# Side chain choices in a minibinder against a Coprococcus WXG100 protein

The target is a WXG100 family type VII secretion target from Coprococcus.

Target sequence: MDTKEKMSMDEYNEIMSVVNQIEFAADEMKNDTVAELDKMVEKLTKVWQGEASDEYILRMKALRDWILNTVKSVYEAVENMSIEINNQYVD

Starting minibinder: MSPLLRKARLIYAILRLLRELIRLLKALADIDDDDDDAARRQPRYVREIERTARQLARVMRALDDGDDDDDDEIVEIVDAIIRDIERLRRQ

Predicted structure:
Amino acid sequence: MDTKEKMSMDEYNEIMSVVNQIEFAADEMKNDTVAELDKMVEKLTKVWQGEASDEYILRMKALRDWILNTVKSVYEAVENMSIEINNQYVD
Amino acid sequence: MSPLLRKARLIYAILRLLRELIRLLKALADIDDDDDDAARRQPRYVREIERTARQLARVMRALDDGDDDDDDEIVEIVDAIIRDIERLRRQ
Repeated sequence: MDTKEKMSMDEYNEIMSVVNQIEFAADEMKNDTVAELDKMVEKLTKVWQGEASDEYILRMKALRDWILNTVKSVYEAVENMSIEINNQYVD
Repeated sequence: MSPLLRKARLIYAILRLLRELIRLLKALADIDDDDDDAARRQPRYVREIERTARQLARVMRALDDGDDDDDDEIVEIVDAIIRDIERLRRQ
């Protein structure tokens, strides 16, 4: 990455505001989304119990895993952005 | 707009689209407790879910340099879930 680019204080503040919004949204997703998906699976499993529902349950668990992995990737991206922000704001 | 601000806004958009996707899936699941009126509303929720999943994949492609096959995984998972719901209801 080219370290020649500098950002203004206004741009730094705007980016950090968005980063803070990201962190709050990711925390809510991790804490609330997992619980709500588990409740959805449990509710629908009672309604459609049997052989045909097994594929549905498996796919709902795949969605849950995809969401959790995506949230983990968001945390990693924010950490990398924080490093890059500091590199571009220095000077 | 700087590349870092663009990246931050794309990450935030991903989280907002995920939240909307989960909201729509919960609404779809709640419809299934009702009679024929609930069945009449289901196609609208299915269409909104599919649109939201495709939007999510598009934003993730924009973040990952435009060509990441893993970004279509959410669309495939959601499409499979919708087909499972439709199959189970025809029983």

Every structure and every change in binding described here is computed, not measured.

## Helix 3 and the target's aromatic residues

In this binder, I85V is predicted to leave binding about the same. The binder's I85, on helix 3, rests against target W48 and Y56. Valine is one carbon shorter and keeps Y56 but no longer reaches W48, which suggests that this particular contact is dispensable. The starting design remains the reference, meaning the best design so far, on which each new variant is built.

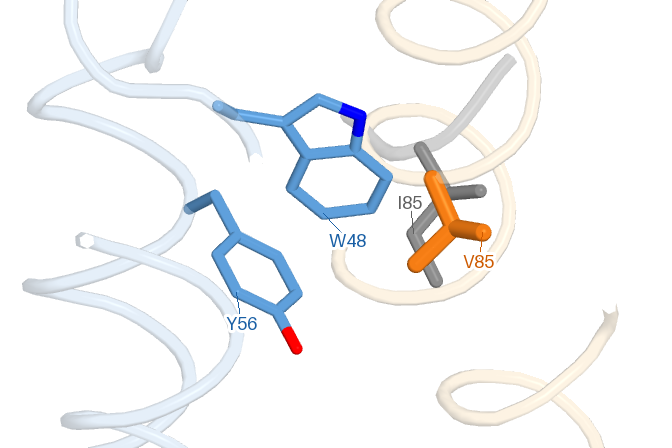
Binder replacement I85V beside target W48 and Y56, with the old side chain in gray, the new one in orange and target residues in blue. Only one of the repeated predictions is pictured each time, with dashes for its possible hydrogen bonds; some don't hold up in repeat predictions, and the text doesn't count them.

Let's talk about I74V. It makes no real difference to predicted binding. This helix 3 position leans on target W66 with either isoleucine or valine, so the smaller branched side chain seems to cover the ring well enough. The reference keeps I74.

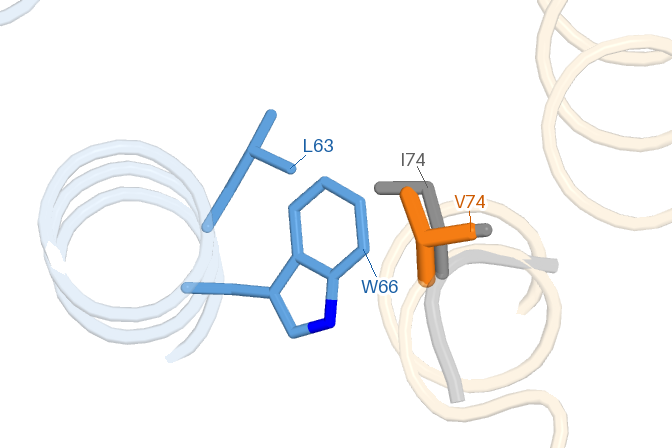
Binder replacement I74V with target L63 and W66.

For the R87E variant, the computed affinity holds steady. The binder's R87, late in helix 3, forms a salt bridge with target E55, whereas glutamate finds no lasting partner. Neighboring binder L88 also loses target A52 and Y56, while new contacts appear elsewhere. The salt bridge may be worth little, or those gains may offset its loss. R87 stays.

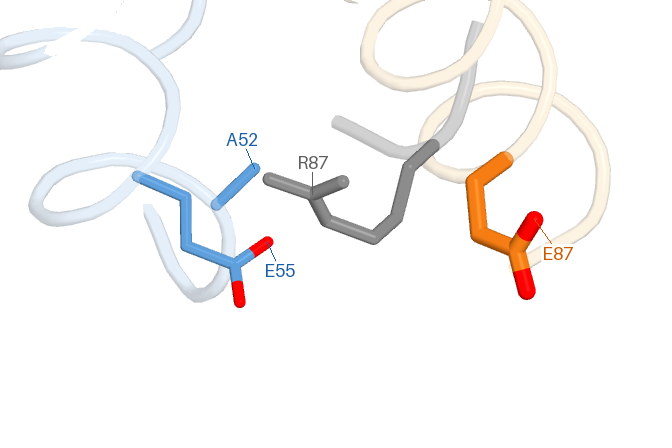
Binder replacement R87E with target A52 and E55.

## Helix 2 and the N-terminal edge

M60E vs. the reference: a large advantage to the reference in predicted binding. The binder's M60, on helix 2, lies against target W66. Glutamate trades that contact for a hydrogen bond to target T70, and binder L18 and E73 come away from W66 too. The likely problem is a charge placed where a nonpolar side chain covered the tryptophan, at a cost the hydrogen bond cannot repay. The replacement is dropped.

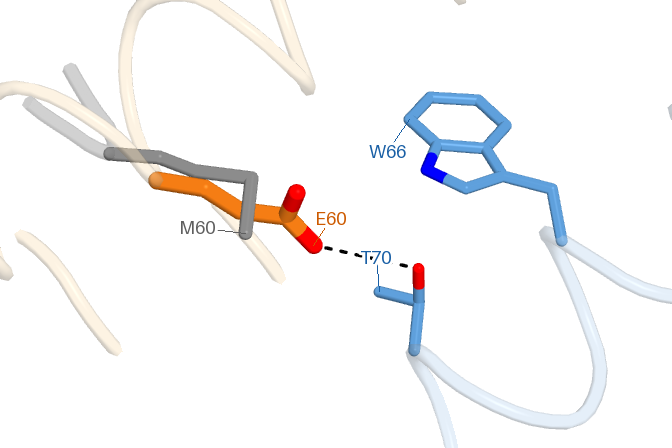
Binder replacement M60E with target W66 and T70.

Here's the takeaway for S2R: modelled binding holds steady. The binder's S2, in the N-terminal loop, only grazes target E11 and I15. Arginine could in principle pair with that glutamate, but it settles into no consistent contact, perhaps because the chain end is mobile. The reference is unchanged.

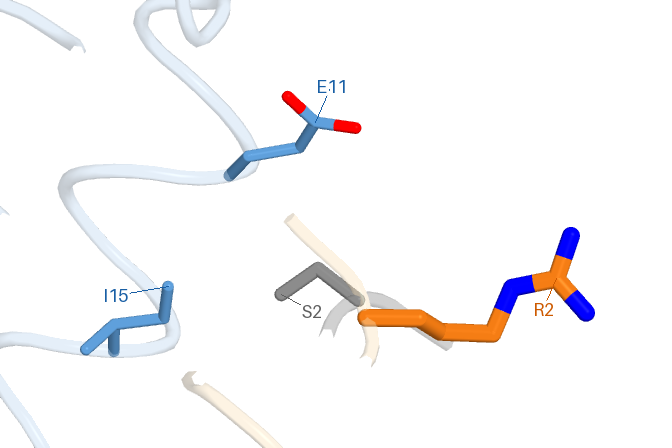
Binder replacement S2R with target E11 and I15.

In this binder, P43E boosts predicted binding. Neither proline nor glutamate at this helix 2 position keeps in touch with the target. Elsewhere, binder L25 loses target M40 and binder K26 loses its salt bridge to target E36, so the contacts do not explain the gain. Proline lacks the backbone NH used in helical hydrogen bonding, and removing it may steady the helix, though that is only an inference. The P43E variant becomes the reference.

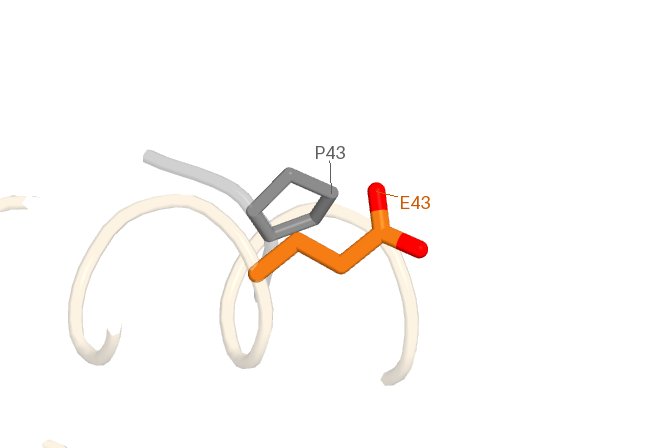
Binder replacement P43E, with the old binder laid onto the new pose and no target residue near enough to be drawn.

## The binding faces of helices 3 and 1

Let's talk about I81M. It is predicted to hurt binding to the target. The binder's I81, on helix 3, nestles among target Y56, R59, M60 and L63, and methionine retains only target M60. Both side chains are hydrophobic, so shape probably matters here: compact, branched isoleucine seems to fill this hollow in a way that a flexible, unbranched chain does not. I81 stays.

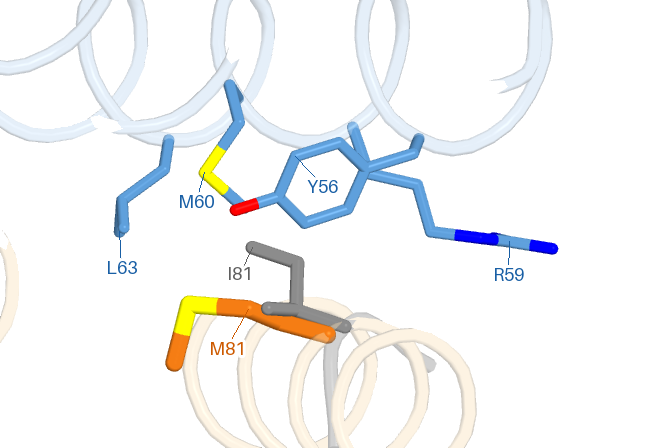
Binder replacement I81M with target Y56, R59, M60 and L63.

For the A8L variant, the expected affinity is about the same. The binder's A8, on helix 1, touches target V18 and M81. Leucine keeps M81 and exchanges V18 for target V19 and I22. There is apparently room for a larger nonpolar group, but filling it brings no clear benefit, and the reference keeps alanine.

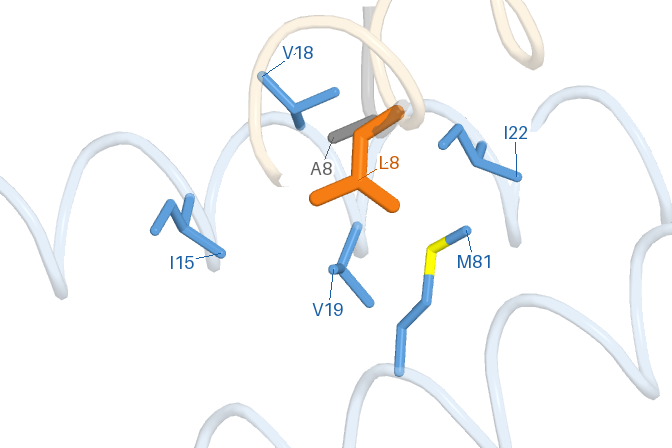
Binder replacement A8L with target V18, V19, I22 and M81.

R19E vs. the reference: a tie in predicted binding. The binder's R19, on helix 1, makes a salt bridge with target E28. Glutamate puts a like charge beside E28 instead, but it also lies against target M29, and the bridge from binder K26 to target E36 returns. These changes may cancel, or water may screen the repulsion. The replacement is not carried forward.

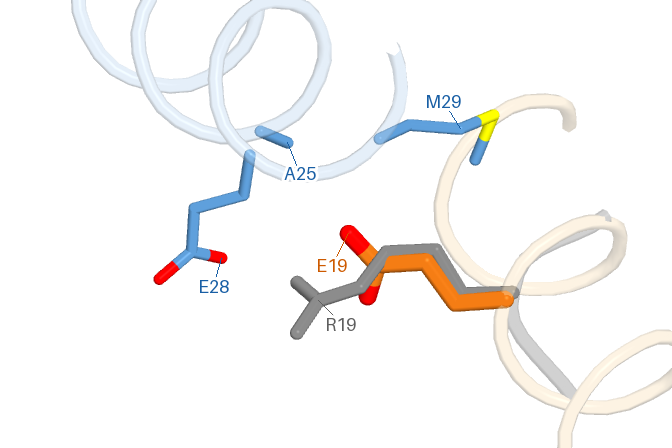
Binder replacement R19E with target A25, E28 and M29.

Here's the takeaway for L25Q: computed binding deteriorates sharply. In the reference, the binder's L25, on helix 1, meets target L63. Glutamine touches both L63 and target M40, so lost contact is not the explanation. More likely, its amide gives up hydrogen bonds to water and finds no substitutes among these greasy side chains. Touching more of the target need not help when the chemistry is mismatched. L25 stays.

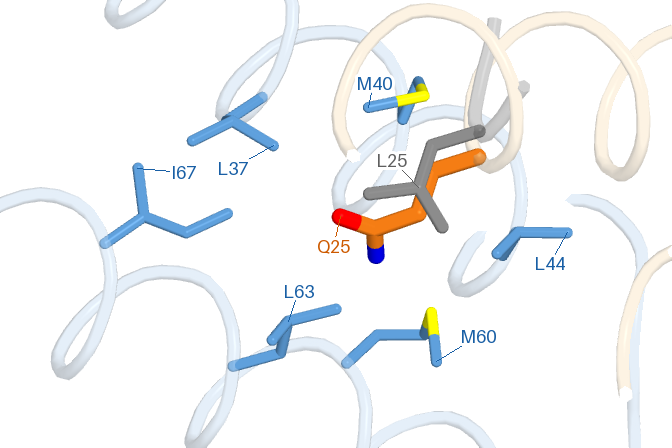
Binder replacement L25Q with target L37, M40, L44, M60, L63 and I67.

In this binder, Y12E reduces predicted binding. The binder's Y12, on helix 1, lays its ring against target Q21 and I22. Glutamate keeps I22 but shifts from Q21 to target V18. That puts a carboxylate next to nonpolar residues and removes a broad packing surface, either of which could account for the decline. The reference keeps tyrosine.

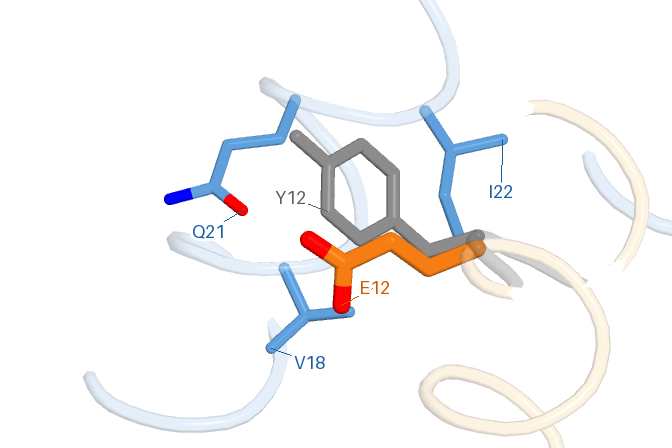
Binder replacement Y12E with target V18, Q21 and I22.

Let's talk about L28R. It weakens modelled binding. In the reference, the binder's L28, near the end of helix 1, sits against target L44, while arginine makes no stable contact with the target. Losing that leucine pairing is the probable cost, and the return of the salt bridge between binder K26 and target E36 does not make up for it. L28 is retained.

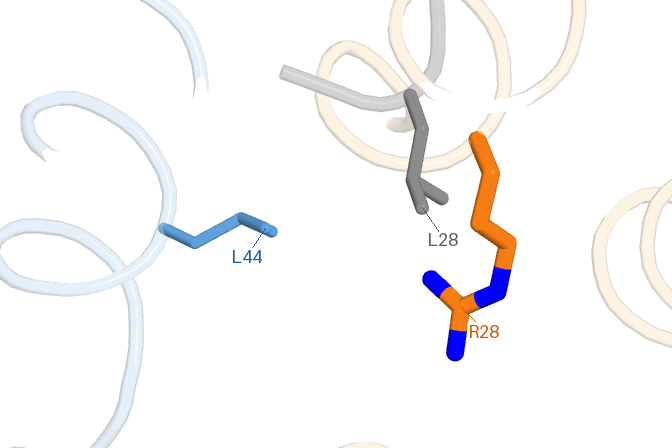
Binder replacement L28R with target L44.

## The N-terminal loop and the contacts along helices 1 and 2

For the S2H variant, the predicted affinity holds steady. In the current reference, the binder's S2 forms a hydrogen bond to target E11. Histidine rests against target E11 and I15 and forms a hydrogen bond to target Q88 instead. Since arginine was also neutral without any lasting contact, this loop position seems to contribute little. Serine stays.

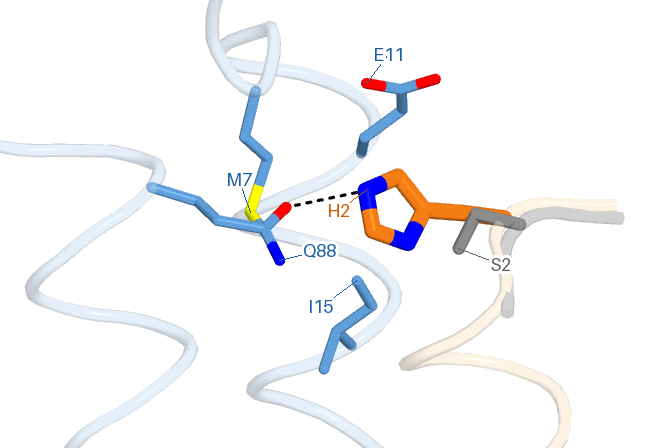
Binder replacement S2H with target M7, E11, I15 and Q88.

Y12I vs. the reference: the predicted advantage goes to the reference. Isoleucine on binder helix 1 touches target Q21 and I22, just as tyrosine does, so the contact partners alone do not explain the loss. Because an uncharged replacement also falls short, charge is unlikely to be the whole story for Y12E. Both results fit a preference for tyrosine's large, flat ring, and Y12 is kept.

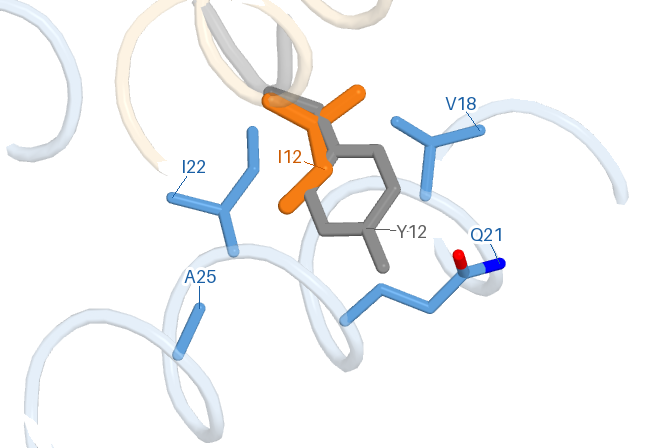
Binder replacement Y12I with target V18, Q21, I22 and A25.

Here's the takeaway for K26W: expected binding is essentially unchanged. The binder's K26, on helix 1, lies along target M40. Tryptophan spreads over target E36, K39 and M40, and binder L25 regains M40 as well. The ring's added partners are charged and probably exposed to solvent, so covering them may earn little. The reference keeps lysine.

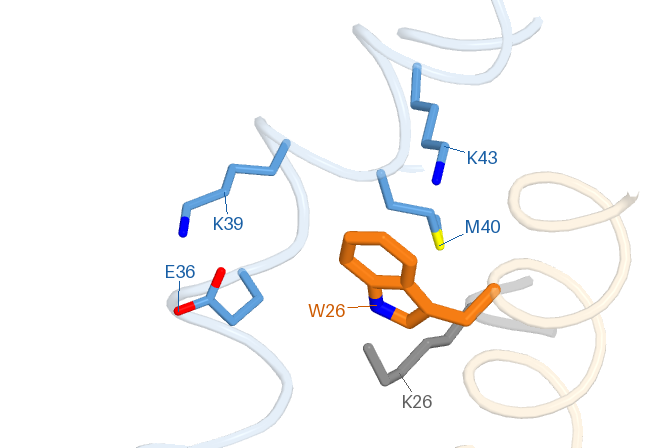
Binder replacement K26W with target E36, K39, M40 and K43.

In this binder, L56V lowers computed binding. Valine at this helix 2 position still touches target W66, as leucine does, but binder M60, E73 and I74 all lose their contact with that ring. The shorter, beta-branched side chain, which is also less comfortable in a helix, seems to unsettle the cluster around the tryptophan. That echoes M60E, and L56 stays.

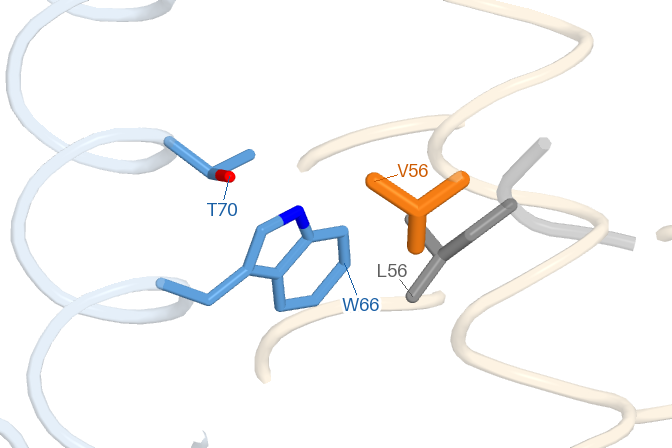
Binder replacement L56V with target W66 and T70.

Let's talk about I22V. It is predicted to help binding to the target. The binder's I22, on helix 1, contacts target M29, T33 and I67, whereas valine sits against target T33 and L37. Farther away, binder L88 gains target L44 and binder Q91 gains target W48. One plausible reading is that the smaller side chain lets the binder settle differently, bringing its C-terminal end closer. This variant becomes the reference.

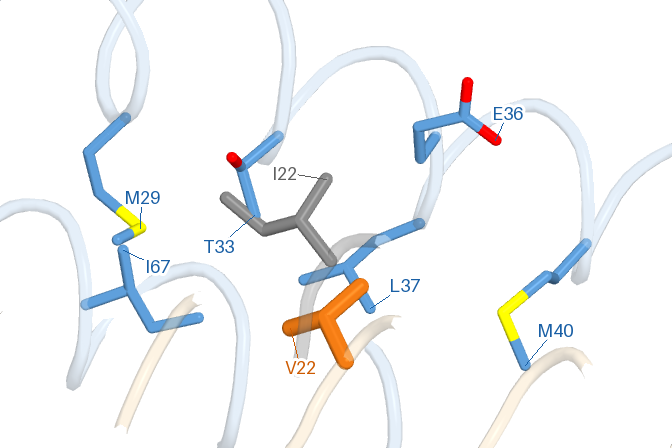
Binder replacement I22V with target M29, T33, L37 and I67.

## The whole interface

The best design overall carries P43E and I22V, and it is predicted to bind better than the starting design, with a confidently modelled interface.

Final sequence: MSPLLRKARLIYAILRLLRELVRLLKALADIDDDDDDAARRQERYVREIERTARQLARVMRALDDGDDDDDDEIVEIVDAIIRDIERLRRQ

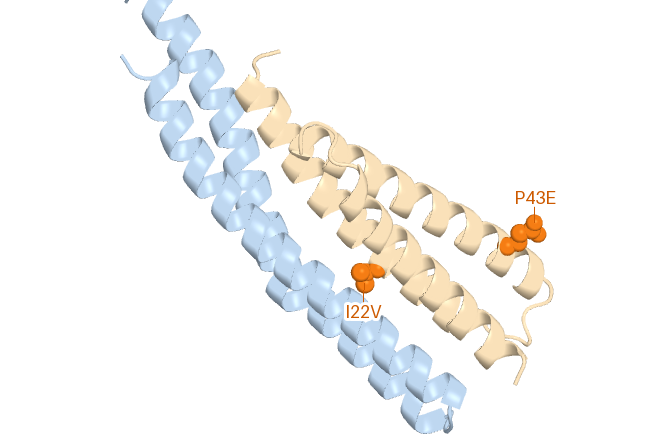
The whole final complex, with the target in pale blue, the binder in pale orange and the side chains changed by P43E and I22V as orange spheres.

The predictions favor a binder that meets this target's helices with well-fitted nonpolar side chains. Around target W66, they favor leucine at binder position 56 and methionine at 60, while 74 accepts isoleucine or valine. On helix 3, isoleucine is preferred to methionine at binder position 81, facing target R59, M60 and L63. On helix 1, the preferences are tyrosine at 12, valine over isoleucine at 22, and leucines at 25 and 28, although those leucines show no steady target contact in the final model. Away from the contact surface, glutamate is favored over proline at 43.

The predictions are more forgiving at binder positions 2, 8, 26 and 85, where the size changes tried make little difference, and at 19 and 87, where either salt bridge can be given up on its own. What they disfavor most is a charged or polar group in the hydrophobic patches, as in M60E and L25Q, followed by replacements that remove the ring at binder position 12 or loosen the packing at 28, 56 or 81.